# Side-chain requirements of a minibinder against an FRG domain protein

The binding site on this FRG domain protein posed a mixed chemical problem. Leucine and aromatic side chains lay alongside charged residues and exposed backbone, so a binder had to cover nonpolar surface while satisfying the polar groups it shielded from water. Nothing was assayed: all structures and effects on binding were predicted by a model.

Target sequence: MRYQDPSTRSAGLPADAAVREPASASPNPIRVSSWAEIQDVLFADSWVPEIGRYRSRYAFRGLSDANYPLETTLMRLGGGYAQLERHLLRNFRKYAHRRVVERDSVWHWLSVAQHYGLPTRLLDWTYSPFAALHFATSNIDKFDRDGAIWGVNYIAAHRMAPELLRSRLEYEGANVFTVEMLSESVKTLAELDQLRDEPFTLFFEPPSIDDRIVNQFAFFSMSSDPTLAIDRWLADYPDIWMRIVIPAELKWEIRDKLDQSNVTERVFFPGLEGLTAWLTRHYSPRG

Starting 87-residue minibinder: MPNFEDMSKEGLKVMIKLLMAVLGGESEEKIVEVARELADLAKTPEDKRFVIIGLRITIQILRIMDDELSRRLVKILEKIIEEVKNS

Backbone model:
């Protein structure tokens, strides 16, 4: 089992990674027309000539409907959700304290809460573009809709974070935060929100709570302003993200090819849950 | 890691109400009442799928505590899931 996935240092990204410009900014949205084009776009900005390797700097998120924004569950509830977040987290912490989390860090509790589906300011991402493609094409009820994949250069996002947080990444030689780094740097959400008036977004790896996080190559984004959707924040920084639109008419071909490549529910949801979901979808007629 | 983007706003609010009732230590009667309110939203096959997901998340949380009340609630919620599947 991988702890502190080598991918935080695995890209082997040299200190001069800061000079590398994001290449994905210019033609958003990118509407693809074929299986070959999807692959070209997903990997276009991952070639690193200095080391002769493909290394991605992107967090990916697949959406079954291209019209969905990058809203957290907390934001979709509306109203006084900042109040709700604190209330839910406090109650969850009391409820789960004996069984689930060994450390009393707000970052651990947020991660566990998000994992169990409680509304938080977190949003799920994956390092794997094919996991994102799976999630964009896993709900056959949406196959009459265009899907989407968002890619966000999290290294570039972190350059805009407050110096306290940037310095911690530099000290660790890391491109992404861990729960441990955050807990040692910022003790509360209020402290995070007060680090700077202007909103910022950070990406962090949860602890390995179960196999789903590991198999999905999952990590989280968090805004310092829980009222600000990440796509609205990203609008001010067009050079650090891409949005790939997947035409509805391509979804069955993509799904079939992902299935042939074992990029399926069985991998991302180990055990009977994944098998059942895969059997149900795989043998559904194309309608 | 559940994805609720496909669930209606009304369904999401009731699902969160259920989670809050469990986490807030509400009575068995209140928790079951909210769970049935969620189940009553399952009108289409798509709605059924997301209602079942919400009920399963609640079961996972109850299994963390694993006391006698929580085990009773798990059994009740499993029956409600079967009712939703068969409706």
């Amino acid at each position: 089992m991988r702890y502190q996935d080598p991918s935080t240092r695995s890209a082997g990204l040299p200190a001069d990674a800061a000079v590398r410009e994001p290449a994905s900014a210019s033609p958003n949205p990118i509407r693809v027309s074929s299986w070959a084009e999807i692959q070209d776009v997903l990997f276009a900005d991952s070639w690193v000539p200095e080391i002769g390797r493909y290394r991605s700097r992107y967090a990916f998120r697949g959406l079954s409907d291209a019209n969905y924004p990058l809203e957290t569950t907390l934001m979709r509830l509306g109203g006084g959700y900042a109040q709700l977040e604190r209330h839910l987290l406090r109650n969850f912490r009391k409820y789960a304290h004996r069984r689930v989390v060994e450390r009393d860090s707000v970052w651990h509790w947020l991660s566990v809460a998000q994992h169990y589906g409680l509304p938080t300011r977190l949003l799920d991402w994956t390092y794997s573009p094919f996991a994102a493609l799976h999630f964009a094409t896993s709900n056959i009820d949406k196959f009459d809709r265009d899907g989407a994949i968002w890619g966000v250069n999290y290294i570039a996002a972190h350059r805009m974070a407050p110096e306290l947080l940037r310095s911690r990444l530099e000290y660790e030689g890391a491109n992404v935060f861990t729960v441990e780094m955050l807990s040692e740097s910022v003790k509360t959400l209020a402290e995070l929100d007060q680090l700077r008036d202007e909103p910022f977004t950070l990406f962090f790896e949860p602890p390995s709570i179960d196999d789903r996080i590991v198999n999905q190559f999952a990590f989280f984004s968090m805004s310092s302003d829980p009222t600000l959707a990440i796509d609205r924040w990203l609008a001010d920084y067009p050079d650090i993200w891409m949005r790939i639109v997947i035409p509805a008419e391509l979804k069955w071909e993509i799904r079939d090819k992902l299935d042939q490549s074992n990029v399926t529910e069985r991998v991302f949801f180990p055990g009977l849950e994944g098998l059942t979901a895969w059997l149900t979808r795989h043998y559904s007629p194309r309608g | 890691m559940p994805n609720f983007e496909d669930m209606s706003k009304e369904g999401l609010k009731v699902m969160i109400k259920l989670l809050m009732a469990v986490l807030g230590g509400e009575s068995e009667e209140k928790i079951v009442e909210v769970a049935r309110e969620l189940a009553d939203l399952a009108k289409t096959p798509e709605d059924k799928r997301f209602v079942i997901i919400g009920l399963r998340i609640t079961i996972q949380i109850l299994r963390i505590m694993d006391d006698e009340l929580s085990r009773r609630l798990v059994k009740i919620l499993e029956k409600i899931i079967e009712e939703v599947k068969n409706s």

Each round modified the best design so far, termed the parent.

## 1. M1S

Binder Met1, in the N-terminal loop, formed a backbone-to-backbone hydrogen bond with target His115. With M1S, predicted affinity improved over the parent, and the change was kept. Ser1 instead hydrogen-bonded to target Asp124 and the backbone of Gln114, suggesting that a small hydroxyl side chain suited this polar spot.

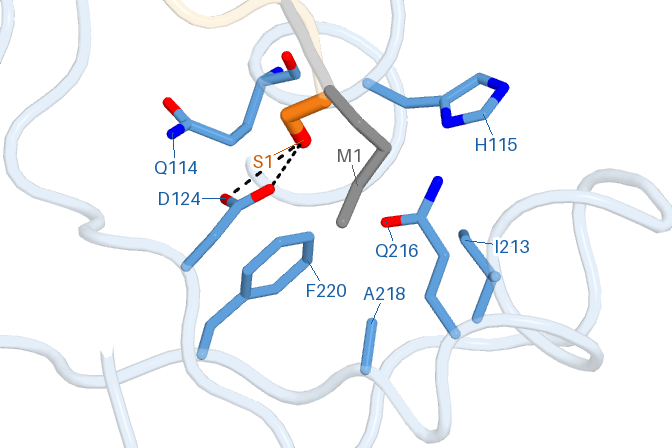
M1S near target Gln114, His115 and Asp124, with the old side chain gray, the new one orange and target residues blue. Each close-up shows one of several predicted models, with close polar atoms joined by dashes; the text follows the consensus of the predictions, so the two can differ.

## 2. K9Q and I57A

Binder Lys9 in helix 1 grazed target Arg76, and binder Ile57 in helix 3 grazed target Tyr116. With K9Q and I57A, affinity was predicted to increase, and both were carried forward. Gln9 hydrogen-bonded to the Arg76 backbone, while Ala57 remained marginal to the interface. The new bond may have helped, but neither change was tested alone.

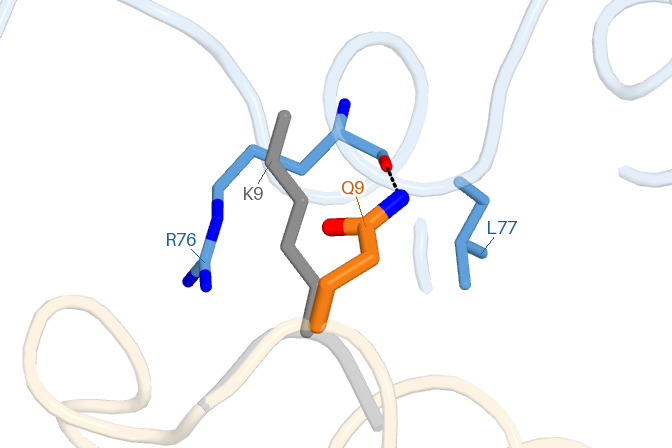
K9Q beside target Arg76 and Leu77.

## 3. E5D and E46N

Binder Glu5, in the N-terminal loop, formed a salt bridge with target Arg61 and lay against Tyr68. Binder Glu46, in helix 3, paired with target Lys142 but sat near the like-charged Asp141. The variant with E5D and E46N was predicted to outperform the parent as a binder, and replaced it.

Asp5 preserved the contacts of Glu5, while Asn46 exchanged the salt bridge for hydrogen bonds to target Asn139 and, through its own backbone, Asp141. Relief of charge repulsion was a plausible contributor, although the changes were not separated.

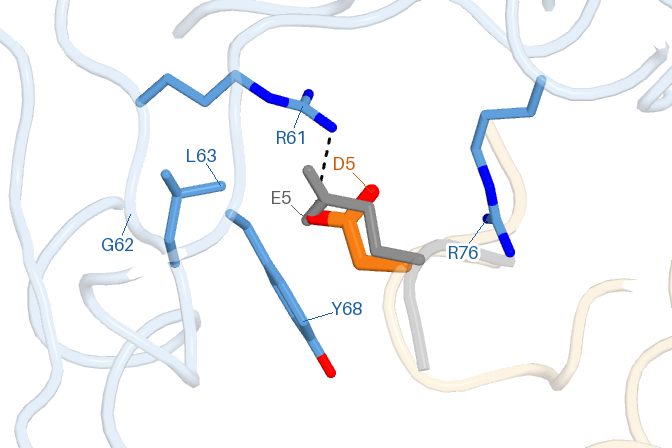
E5D beside target Arg61 and Tyr68.

## 4. P2Q

Binder Pro2 rested against target Tyr116 and Gly117. Relative to the parent, P2Q appeared to disfavor complex formation in the model, and it was dropped. Gln2 made only glancing contacts, and neighboring Ser1 lost its hold on target Gln114 while gaining a bond to Gln216. The rigid proline ring probably both supplied packing and positioned the terminus.

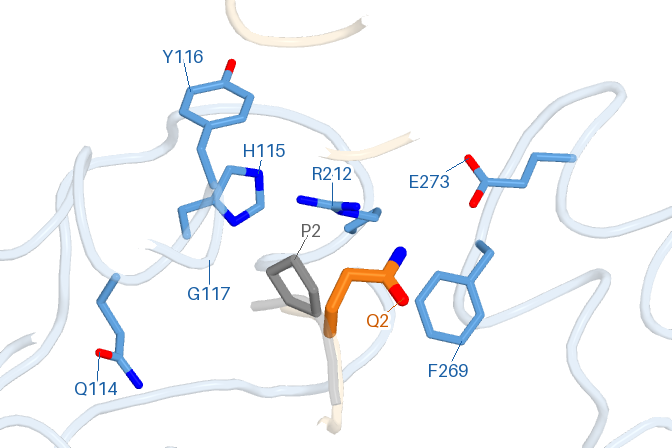
P2Q near target Gln114, Tyr116 and Gly117.

## 5. Q60R

Binder Gln60, in helix 3, lay against target Tyr116. Predicted affinity with Q60R showed no real departure from the parent, which was retained. Arg60 kept that contact and added a hydrogen bond to target His115 and a salt bridge to Asp210. It also approached the target's positive Arg212, which may have offset those gains.

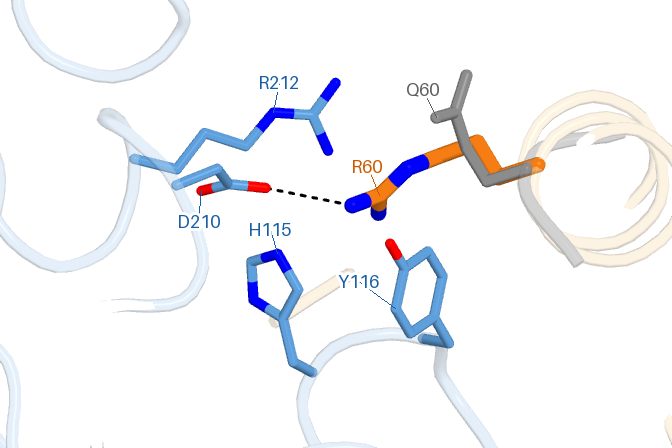
Q60R among target His115, Tyr116, Asp210 and Arg212.

## 6. N46F and I61L

In binder helix 3, Asn46 hydrogen-bonded to target Asn139 and Asp141, and Ile61 contacted target Tyr116 and Leu118. With N46F and I61L, affinity was expected to decrease, and neither was kept. Phe46 lay against the polar target loop without hydrogen bonds, and Leu61 shifted to target Phe92. Either the lost bonds or the altered packing could have been responsible.

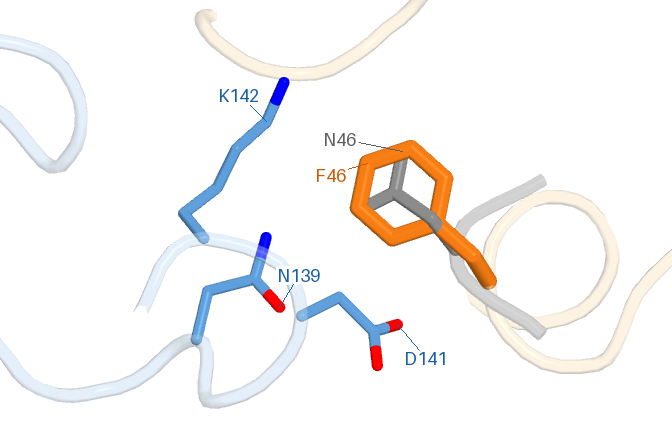
N46F beside target Asn139, Asp141 and Lys142.

## 7. F4L and L12E

Binder Phe4 touched target Gly117 and bonded through its backbone to Arg76. Binder Leu12, in helix 1, nestled against target Thr73, Arg76 and Leu77. Against the variant with F4L and L12E, the parent was predicted to be by far the better binder, and it stayed.

The variant could not be placed reliably on the target, so its contacts were unknown. Losing an aromatic ring or partly burying a carboxylate could each have been costly.

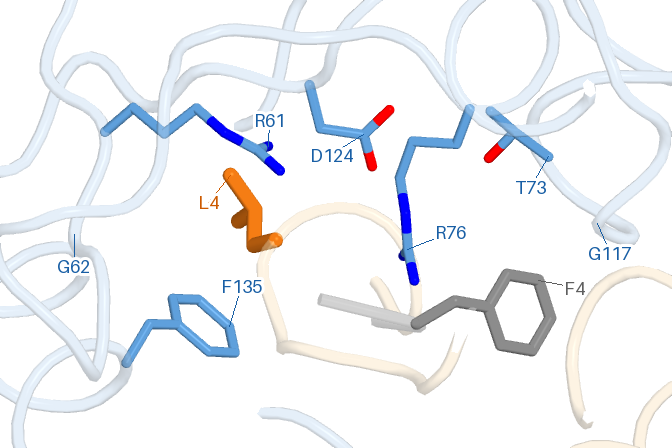
F4L, overlaid on the parent's pose, near target Arg76, Gly117 and Phe135.

## 8. M15Y

Binder Met15, in helix 1, only brushed target Gly117. Relative to the parent, M15Y was predicted to favor complex formation, and it was adopted. Tyr15 hydrogen-bonded to the Gly117 backbone. Because glycine leaves its backbone accessible, a hydroxyl held out on a rigid ring was probably well suited to reach it.

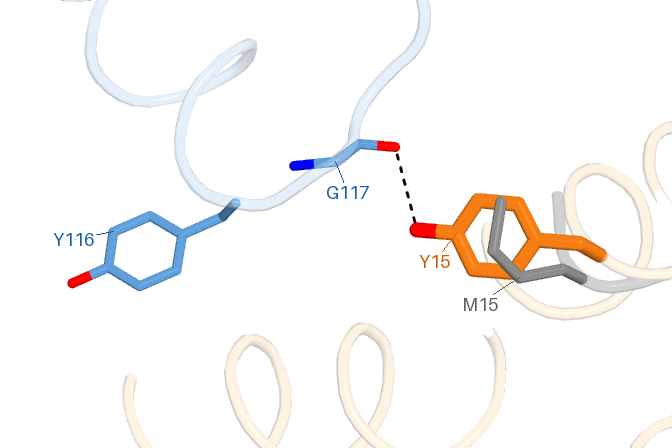
M15Y beside target Tyr116 and Gly117.

## 9. Y15L and P45S

Binder Tyr15 bonded to target Gly117, while Pro45 in binder helix 3 scarcely reached target Asp141. With Y15L and P45S, computed affinity declined from the parent, and both were discarded. Neither new residue held a stable target contact, and binder Asn46 lost its bond to target Asn139. The result fitted a role for the tyrosine hydroxyl, although removing the proline may also have mattered.

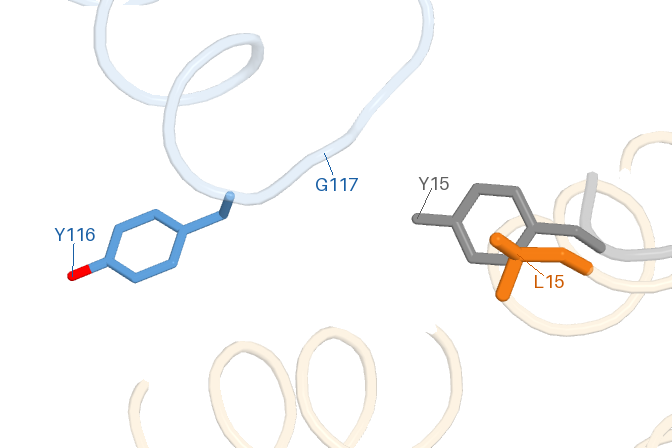
Y15L near target Tyr116 and Gly117.

## 10. D5E and L12Q

Binder Asp5 paired with target Arg61, and binder Leu12 covered target Thr73, Arg76 and Leu77. With D5E and L12Q, affinity was predicted to fall sharply, so the parent stood.

Glu5 added a salt bridge to Arg76, and Gln12 hydrogen-bonded to the same residue. However, the leucine's packing disappeared, as did the backbone bonds from binder Phe4 and Met7 to Arg76. Since earlier parents had accommodated Glu5, the loss of Leu12 was the likelier cause.

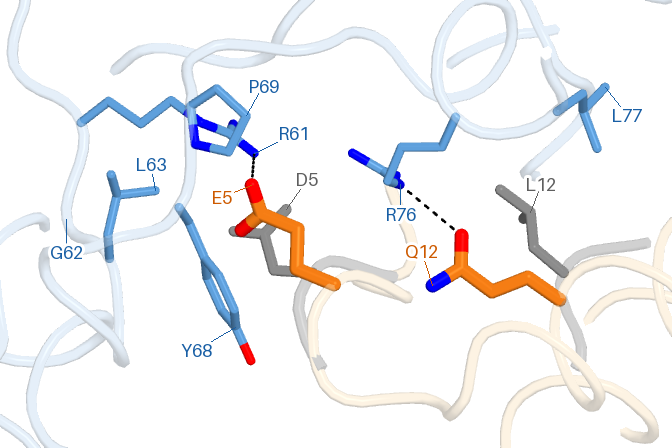
D5E and L12Q near target Arg61, Tyr68, Arg76 and Leu77.

## 11. Q9R

Binder Gln9 hydrogen-bonded to the backbone of target Arg76. The Q9R variant was predicted to roughly match the parent as a binder, and it was not adopted. Arg9 reached the backbones of both Arg76 and Leu77, suggesting that either hydrogen-bond donor could serve here.

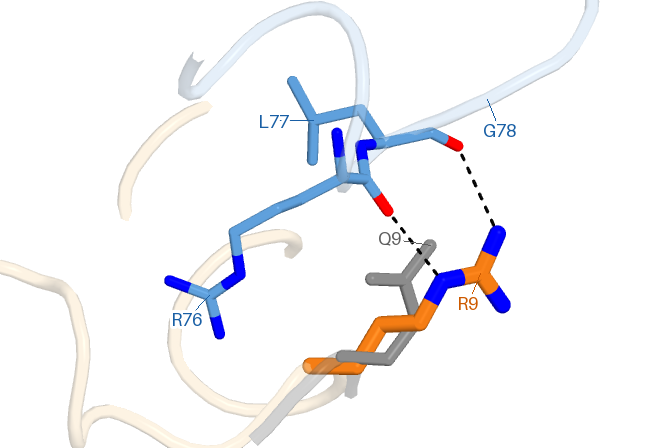
Q9R beside target Arg76, Leu77 and Gly78.

## 12. Q9R and I16A

Binder Gln9 bonded to the target Arg76 backbone, and Ile16, also in helix 1, contacted target Leu77 and Pro119. Relative to the parent, Q9R with I16A seemed to favor the modelled complex, and both were kept.

Arg9 maintained the backbone bond, Ala16 touched only Leu77, and binder Tyr15 gained packing against target Gly117. Because Q9R alone was neutral, the gain pointed to I16A, at least alongside Arg9. The smaller side chain may have let the helix settle closer.

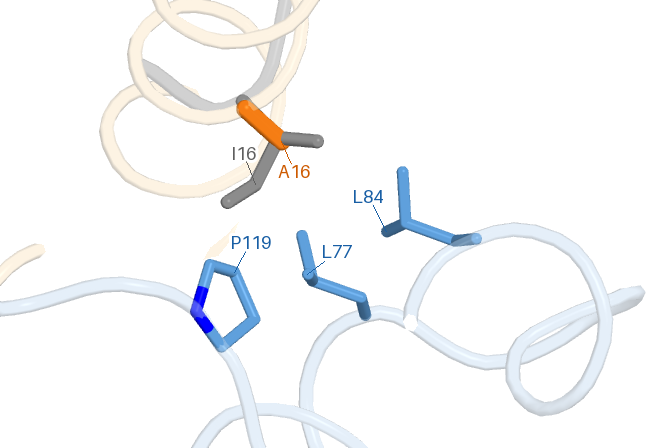
I16A near target Leu77, Leu84 and Pro119.

## 13. D66N

Binder Asp66, in the loop after helix 3, formed a salt bridge with target Arg99. Predicted affinity with D66N was essentially that of the parent, which was retained. Asn66 only skimmed Arg99, so the bridge probably contributed little, as is common when water competes for charged groups.

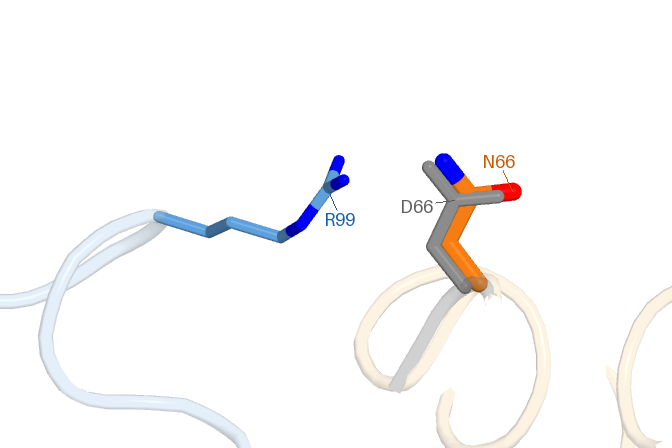
D66N beside target Arg99.

## 14. R63D

Binder Arg63, in helix 3, made marginal contact with target Arg99. With R63D, affinity was expected to stay about level, and the change was left out. Asp63 had no persistent target contact, suggesting that this position was too peripheral for its charge to matter.

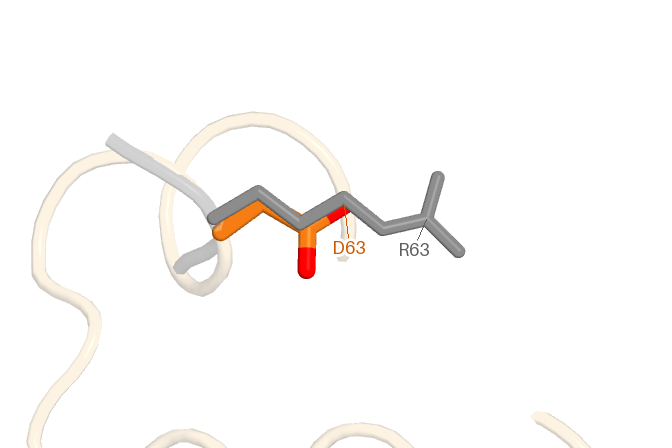
R63D, with no target residue close enough to be drawn.

## The resulting design and the target's preferences

The best design came from round 12 and was predicted to bind far better than the start, with a confidently modelled interface. It carried M1S, E5D, K9R, M15Y, I16A, E46N and I57A.

Final sequence: SPNFDDMSREGLKVYAKLLMAVLGGESEEKIVEVARELADLAKTPNDKRFVIIGLRATIQILRIMDDELSRRLVKILEKIIEEVKNS

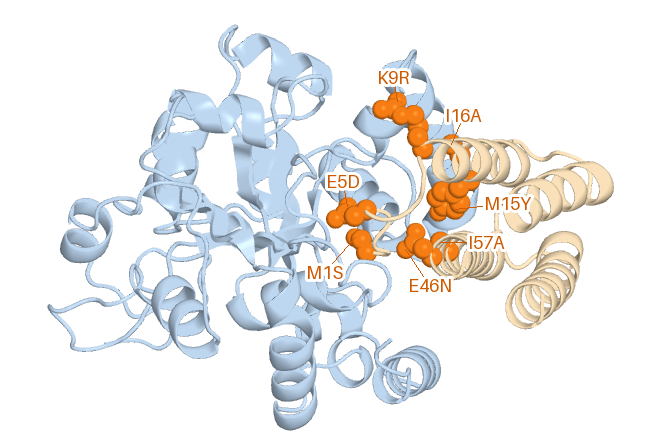
The final complex, with the target pale blue, the binder pale orange and side chains that differ from the start as orange spheres.

In the binder's N-terminal loop, the predictions favored a small hydroxyl residue at position 1, proline at 2 and an acid at 5 facing target Arg61. Binder Asp6 and the backbones of Phe4 and Met7 supplied further hydrogen bonds. In helix 1, they favored a hydrogen-bond donor at 9, leucine at 12, tyrosine at 15 and a small residue at 16.

In helix 3, the preferred design placed neutral, polar Asn46 and positive Arg49 against target Asn139 and Asp141. Binder Leu19, Met20, Leu23, Ile61, Ile64 and Met65 covered the nonpolar surface around target Leu88, Phe92 and Leu118, although none was varied alone.

The predictions disfavored glutamine at binder position 2 and, in paired changes, nonpolar replacements for Tyr15 or Asn46. The variants with a polar or charged residue at 12 fared worst. Altering charge at 60, 63 or 66 brought no predicted advantage.